# Minibinder mutations against proteasome assembly chaperone 3

The target was proteasome assembly chaperone 3 from Agaricomycetes.

Target sequence: MSLKSSSITRNIQDIETELVLQVFADRILLFITQIGKVGSLIQASIPPTAPLIPSSNLLSGSDSDMQPHPEQSLPSPPPSIQLTPLVGSAPSEQLQTLHSLYASQAATLVWLYTEARGGQRKPVVVGIALRKGHAETWDEDKQRKTFHGVMEMLQELLSK

Starting binder, the first reference: SIAERRLEEAFEKLIRLRSEAERARARGEADKKLKREVPEAQEELLKAINEFLEERRREAAENQ

The two are predicted to dock like this:
Amino acid sequence: MSLKSSSITRNIQDIETELVLQVFADRILLFITQIGKVGSLIQASIPPTAPLIPSSNLLSGSDSDMQPHPEQSLPSPPPSIQLTPLVGSAPSEQLQTLHSLYASQAATLVWLYTEARGGQRKPVVVGIALRKGHAETWDEDKQRKTFHGVMEMLQELLSK
Amino acid sequence: SIAERRLEEAFEKLIRLRSEAERARARGEADKKLKREVPEAQEELLKAINEFLEERRREAAENQ
């Protein structure tokens, strides 16, 4: 069965960045690449009954806004996310941690958008390839701007 | 597309083989064929992904 595929390409910090979303019947693939290919895959999964909104946010309910706002700020990834490396490994522990952060955050956004449209949660397989020279030696401010820029691209892609 | 189909097939193959390997490991069994086949399927999947990405870039360039 042919499933919907969509993509978006944008410069982030002067680096051409491509996101490709491919939906299959039983899972969603998301590729995030600044080099035109990927070398690793991490699967993110979450129990279907686990909340996507942290319990503390639900309990605090004192804000006039009682519902999550994934488009205003990045929602915190639920602690129940399970990350499973499927292919490859990052060249360093620091880069592996960064890839895990991308996978957790991206999957959370995918699930929130999916549930908002009445869909079922599916595992999200994330492939991440950031440009090597800048990702390894760049300061944390540039990495943070890249991370948020990618998540903004993802939210736009999911809204299509 | 052909690249999309190959991607789906390569992914399904990897998932099946990983499940078989996990069940064998849970039974305390080592299976040299599965230990070889899983890495080979991983390489095939990466190749299929990168061909799929290249195809999408080509299509985007043709639509400009």

All structures and binding effects below are computed estimates, not measurements.

## E8Y, F11R, L14V, Q42W

In binder helix 1, E8 touched target F24, F11 lay against R27, L29, L86 and V125, and L14 grazed L86 and V87. Q42, in helix 2, hydrogen-bonded to the target's L86 backbone. The mutations were predicted to render the binder far less potent than the reference. R11 formed a salt bridge with target D26 but left its largely hydrophobic site, and W42 lost the hydrogen bond. Both losses plausibly contributed.

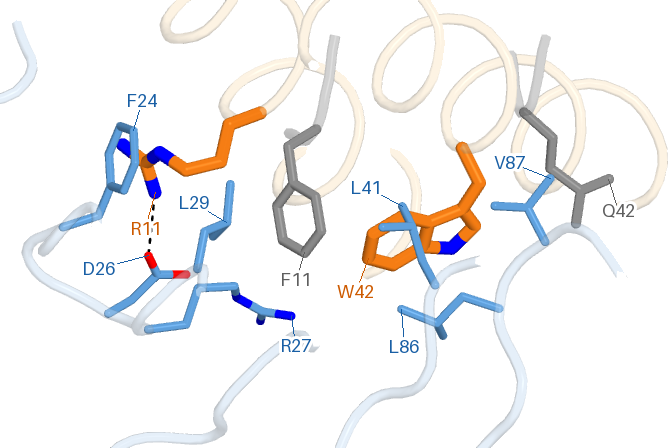
F11R and Q42W near target D26, L29, L86 and V87, with old side chains gray, new ones orange and target residues blue. In every panel, a dashed line is a polar contact in that particular model; the text goes by what most predictions agree on, which may be fewer bonds.

## Q42I, F52H, L53A

Besides Q42, this mutant altered F52 and L53 in helix 2, which covered target strand residues V20 and F31. With these mutations, the binder was expected to grip far more loosely. It could not be placed reliably, but polar histidine and small alanine probably covered this nonpolar surface poorly.

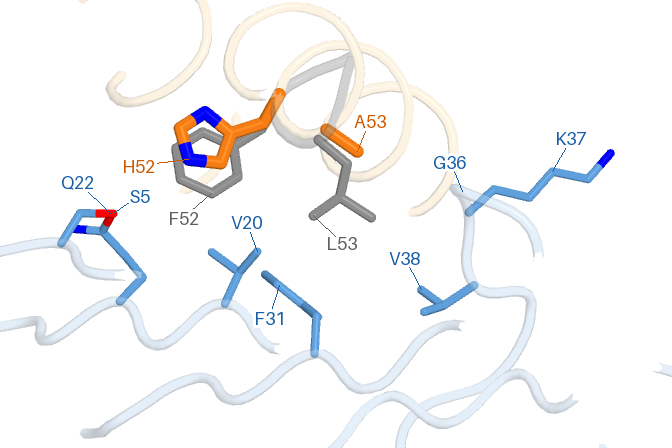
F52H and L53A overlaid on the reference pose, near target V20, Q22 and F31.

## E8L, L45M, L46Y, L53V

Binder E8 contacted target F24, while L45 met L41, L46 met G39 and V87, and L53 met V20, F31 and K37. The mutations made predicted binding much weaker. No dependable pose emerged; reshaping these helix 2 leucines together may have spoiled the fit.

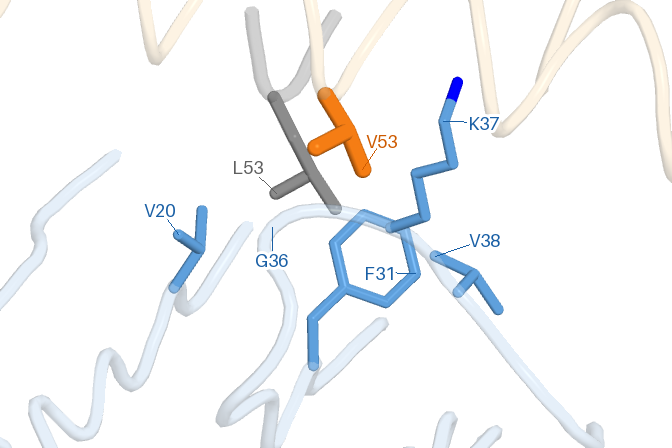
L53V near target V20, F31 and K37.

## E8R, R18L, Q42M

Binder E8 rested on target F24, R18 on L86, and Q42 on V87. Grafting the mutations onto the reference greatly loosened its modelled grip. L18 only brushed target L86, and binder F11 lost contact with it. M42 stayed in place but could not hydrogen-bond as glutamine had, suggesting that hydrophobic contact was a poor substitute.

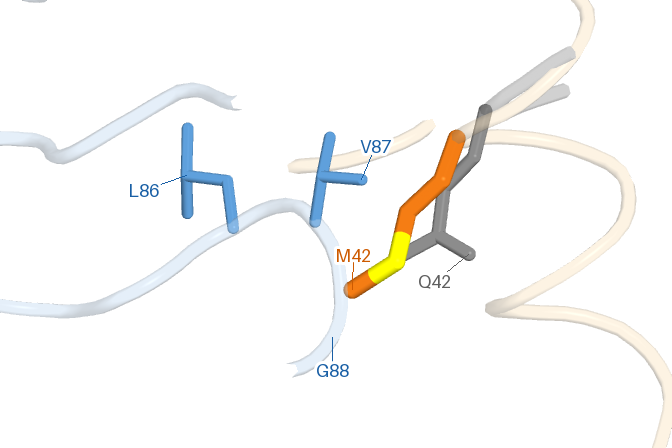
Q42M near target L86 and V87.

## E8Y, L46Y, N50E, R56M

Binder E8 and L46 touched target F24 and V87, respectively. N50 hydrogen-bonded to the target's V38 backbone, and R56 to S5 and S7. The change hurt computed binding severely. Y46 gained a hydrogen bond to the target's G39 backbone, but E50 and M56 lost those of their predecessors. Glutamate cannot donate to a backbone carbonyl, which may explain the loss at position 50.

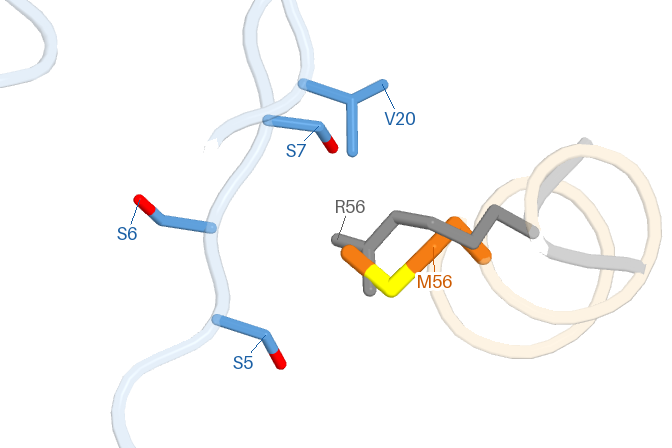
R56M near target S5, S6, S7 and V20.

## R5M, L7M, E8K, E12D

In helix 1, L7 lay across target F24, L29 and F31, and E8 touched F24; R5 and E12 had no stable partners. The mutations were predicted to render the binder more potent, and this mutant became the reference. M7 kept the hydrophobic contacts, while K8 added a salt bridge to target D26. That charge pairing was a likely contributor, although it was not tested alone and D12 sat unfavorably near the same aspartate.

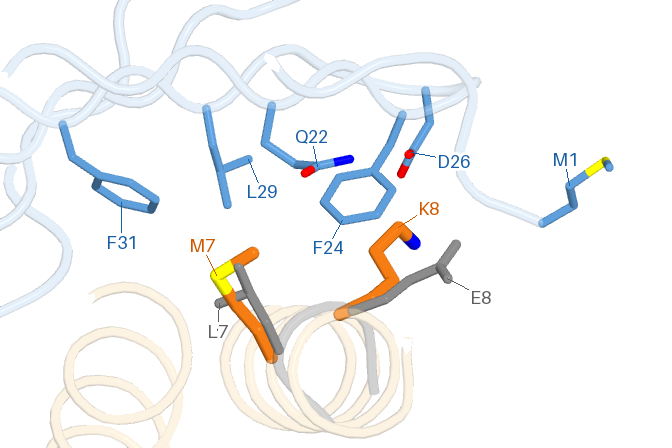
L7M and E8K near target F24, D26, L29 and F31.

## Q42D, N50E, L53I, R56A

Binder Q42, N50 and R56 hydrogen-bonded to target L86, V38 and the S5/S7 pair, respectively, and L53 touched V20, F31 and K37. Once mutated, the binder was expected to hold far more loosely. Its position was uncertain, perhaps because so many hydrogen-bond donors disappeared together.

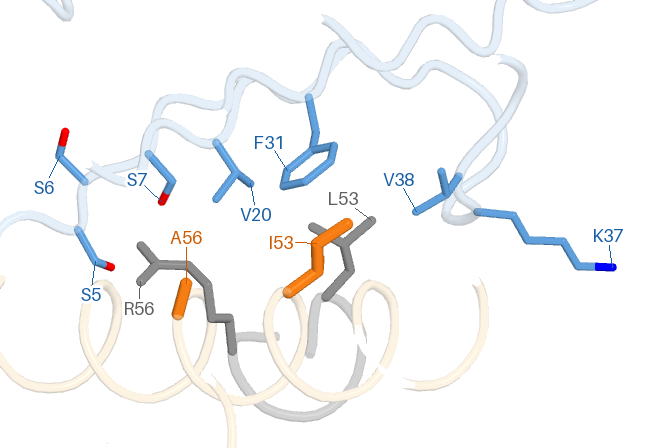
L53I and R56A near target S5, S7, V20 and F31.

## M7L, N50V, L53I, R56Q

Binder M7 covered target F24, L29 and F31, while N50, L53 and R56 ran from the K37–V38 loop to S5 and S7. The mutations made modelled binding far weaker. No reliable complex was obtained, though valine's inability to replace the N50 hydrogen bond offered one explanation.

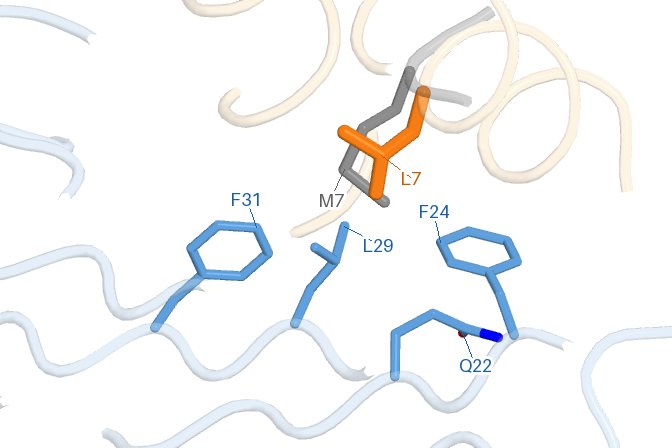
M7L near target F24, L29 and F31.

## F11E, D12Y, L53M, R56F

Binder F11 contacted target R27, L86 and V125, D12 lay near D26, and L53 and R56 shared V20. Introducing the mutations sharply loosened the predicted grip. E11 paired with target R27 and Y12 hydrogen-bonded to D26, but the K8 salt bridge vanished. M53 retained only target F31, and F56 lay along the serines without hydrogen bonds. Again, a charge at position 11 apparently failed to replace the aromatic ring.

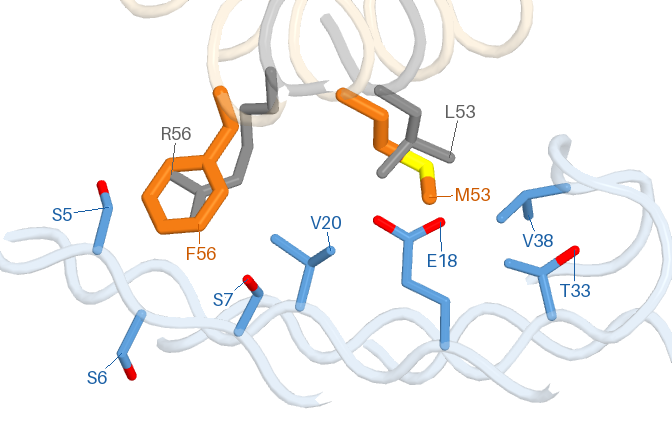
L53M and R56F near target S5, S7 and V20.

## E4W, M7Y, I15M, L46S

Binder E4 hydrogen-bonded to target S2 and Q22, M7 reached F31, I15 touched L86, and L46 covered V38, G39 and V87. The change was computed to hurt binding badly. W4 kept only target F24, Y7 lost F31, and S46 scarcely reached its neighbors. Thinner hydrophobic coverage was a plausible cause.

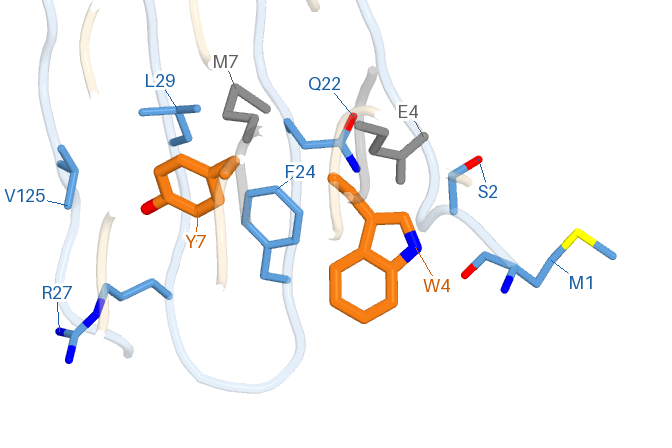
E4W and M7Y near target Q22, F24 and L29.

## R18N, Q42W, L46M, N50Y

Binder R18, Q42 and L46 lined target L86 and V87, and N50 held the V38 backbone. The mutations were predicted to leave the binder much less potent. The pose shifted: W42 reached target G39 and L41, M46 moved to F31, and Y50 hydrogen-bonded to T33. The bulky rings may have displaced helix 2, whose hydrogen bonds to target L86 and V38 were lost.

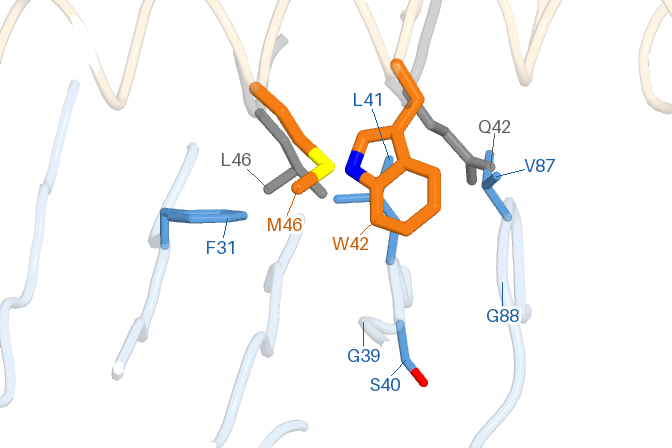
Q42W and L46M near target F31, G39, L41 and V87.

## E4M, F11R, L14G, F52D

Binder E4 bonded to target S2 and Q22, L14 skimmed L86, F11 covered L86 and V125, and F52 covered V20 and F31. After these mutations, the expected grip was far looser. No trustworthy pose resulted. Charges probably suited neither phenylalanine site, and glycine may have destabilized helix 1.

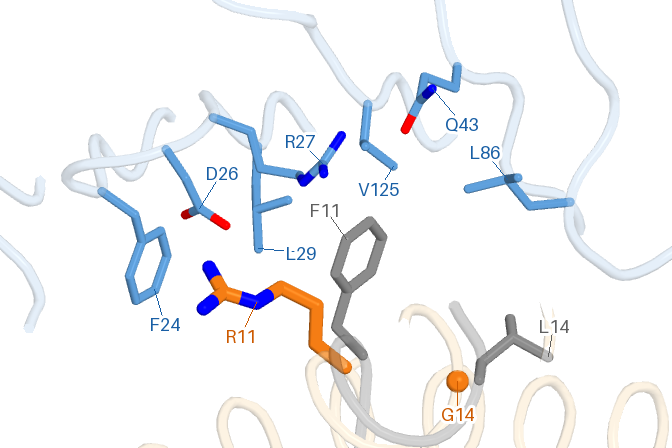
F11R and L14G near target R27, L86 and V125.

## M7F, K8Y, Q42A, F52P

Binder M7 and F52 shared target F31, K8 paired with D26, and Q42 bonded to L86. The mutations made computed binding much weaker. F7 lost target F31, Y8 traded the salt bridge for a hydrogen bond, and A42 kept only V87. P52 made no lasting contact and, being proline, may have distorted helix 2.

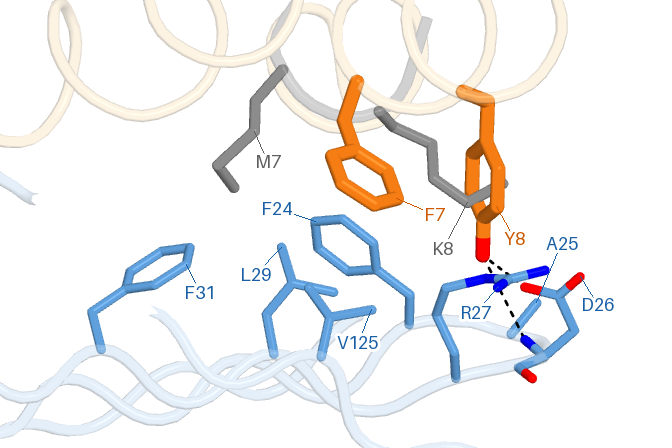
M7F and K8Y near target F24, D26, L29 and F31.

## M7L, N50V, R56Q

Binder M7 lay on the target's F24 patch, N50 bonded to V38, and R56 to S5 and S7. Grafting these mutations onto the reference greatly loosened its predicted hold. The pose was again unresolved, so L53I had not been necessary for the earlier decline with these same mutations.

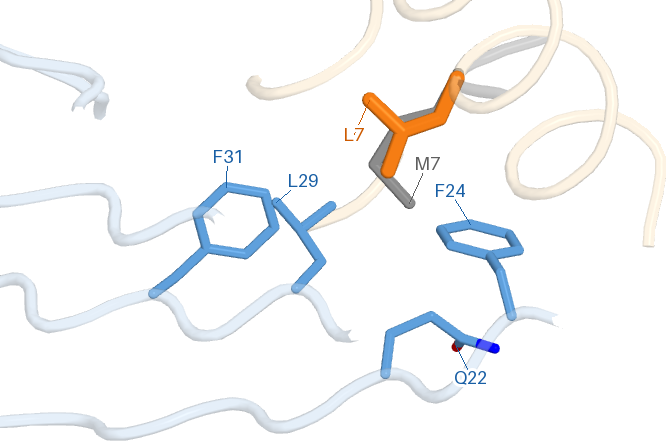
M7L near target Q22, F24, L29 and F31.

## M7L, A24V, R56Q

Binder M7 and R56 had the contacts just described, whereas binder A24 had no steady partner. The change was roughly neutral for modelled binding, and the reference was retained. L7 preserved the hydrophobic contacts, Q56 still bonded to target S5, and V24 stayed off the interface. Comparison with the preceding mutant therefore implicated N50V, probably through the lost backbone hydrogen bond.

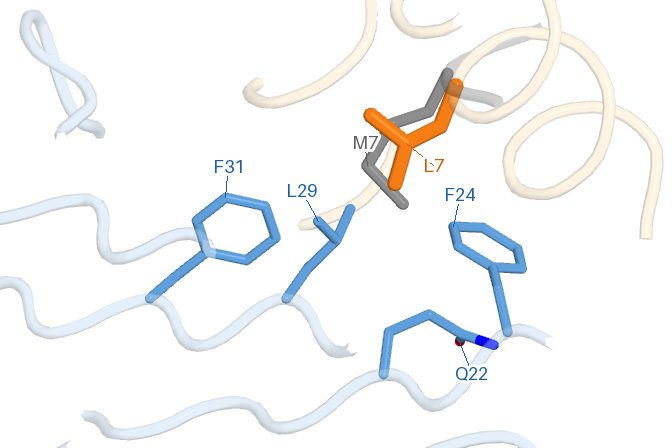
M7L beside target F24, L29 and F31.

## E4A, L53I, R56Q

Binder E4 hydrogen-bonded to target S2 and Q22, L53 touched V20, F31 and K37, and R56 bonded to S5 and S7. The mutations were predicted to render the binder more potent, and were kept. A4 made only faint contact, I53 settled against target F31 and V38, and Q56 touched V20. The hydrogen bonds from positions 4 and 56 thus appeared dispensable. Isoleucine may have fitted better, but the contacts did not clearly explain the gain.

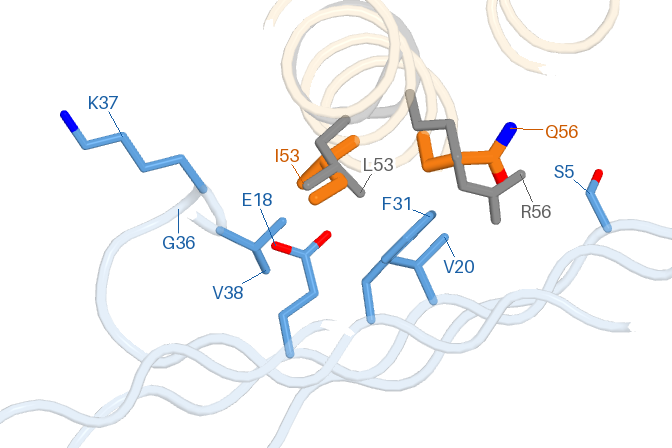
L53I and R56Q near target V20, F31 and V38.

## Final design

The last mutant was the best overall, with a confidently modelled interface and far stronger predicted binding than the start. It carried E4A, R5M, L7M, E8K, E12D, L53I and R56Q.

Final sequence: SIAAMRMKEAFDKLIRLRSEAERARARGEADKKLKREVPEAQEELLKAINEFIEEQRREAAENQ

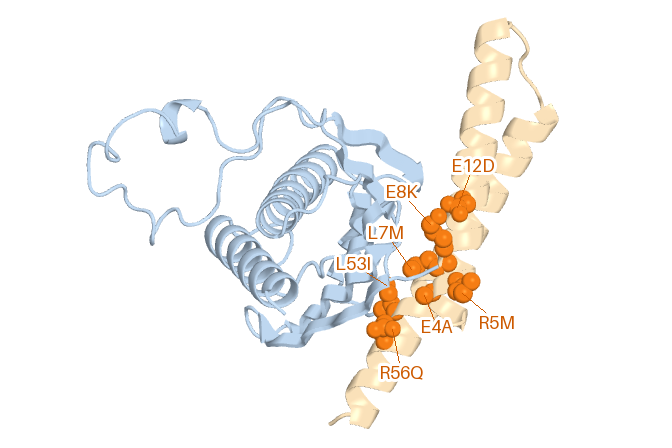
The final complex, with the target pale blue, the binder pale orange and mutated side chains as orange spheres.

## What the predictions favor

The predictions favored hydrophobic coverage of the target's strands. In helix 1, this meant methionine or leucine at position 7 against target F24, L29 and F31, and F11 against L86 and V125. In helix 2, L45, L46, I49, F52 and isoleucine or leucine at 53 covered target V20, F31, L41 and V87.

The favored polar anchors were binder Q42 and N50, bonded to the target backbone at L86 and V38, and K8, paired with D26. Binder R57, never mutated, paired with target E18. Positions 4 and 56 tolerated alanine and glutamine, respectively.

The predictions argued against replacing N50 or Q42, placing charges at 11 or 52, putting aromatic rings at 7, shrinking 46 or 53, and adding glycine or proline to the helices. Because mutations came in groups, these preferences remained inferences, with N50 the best supported.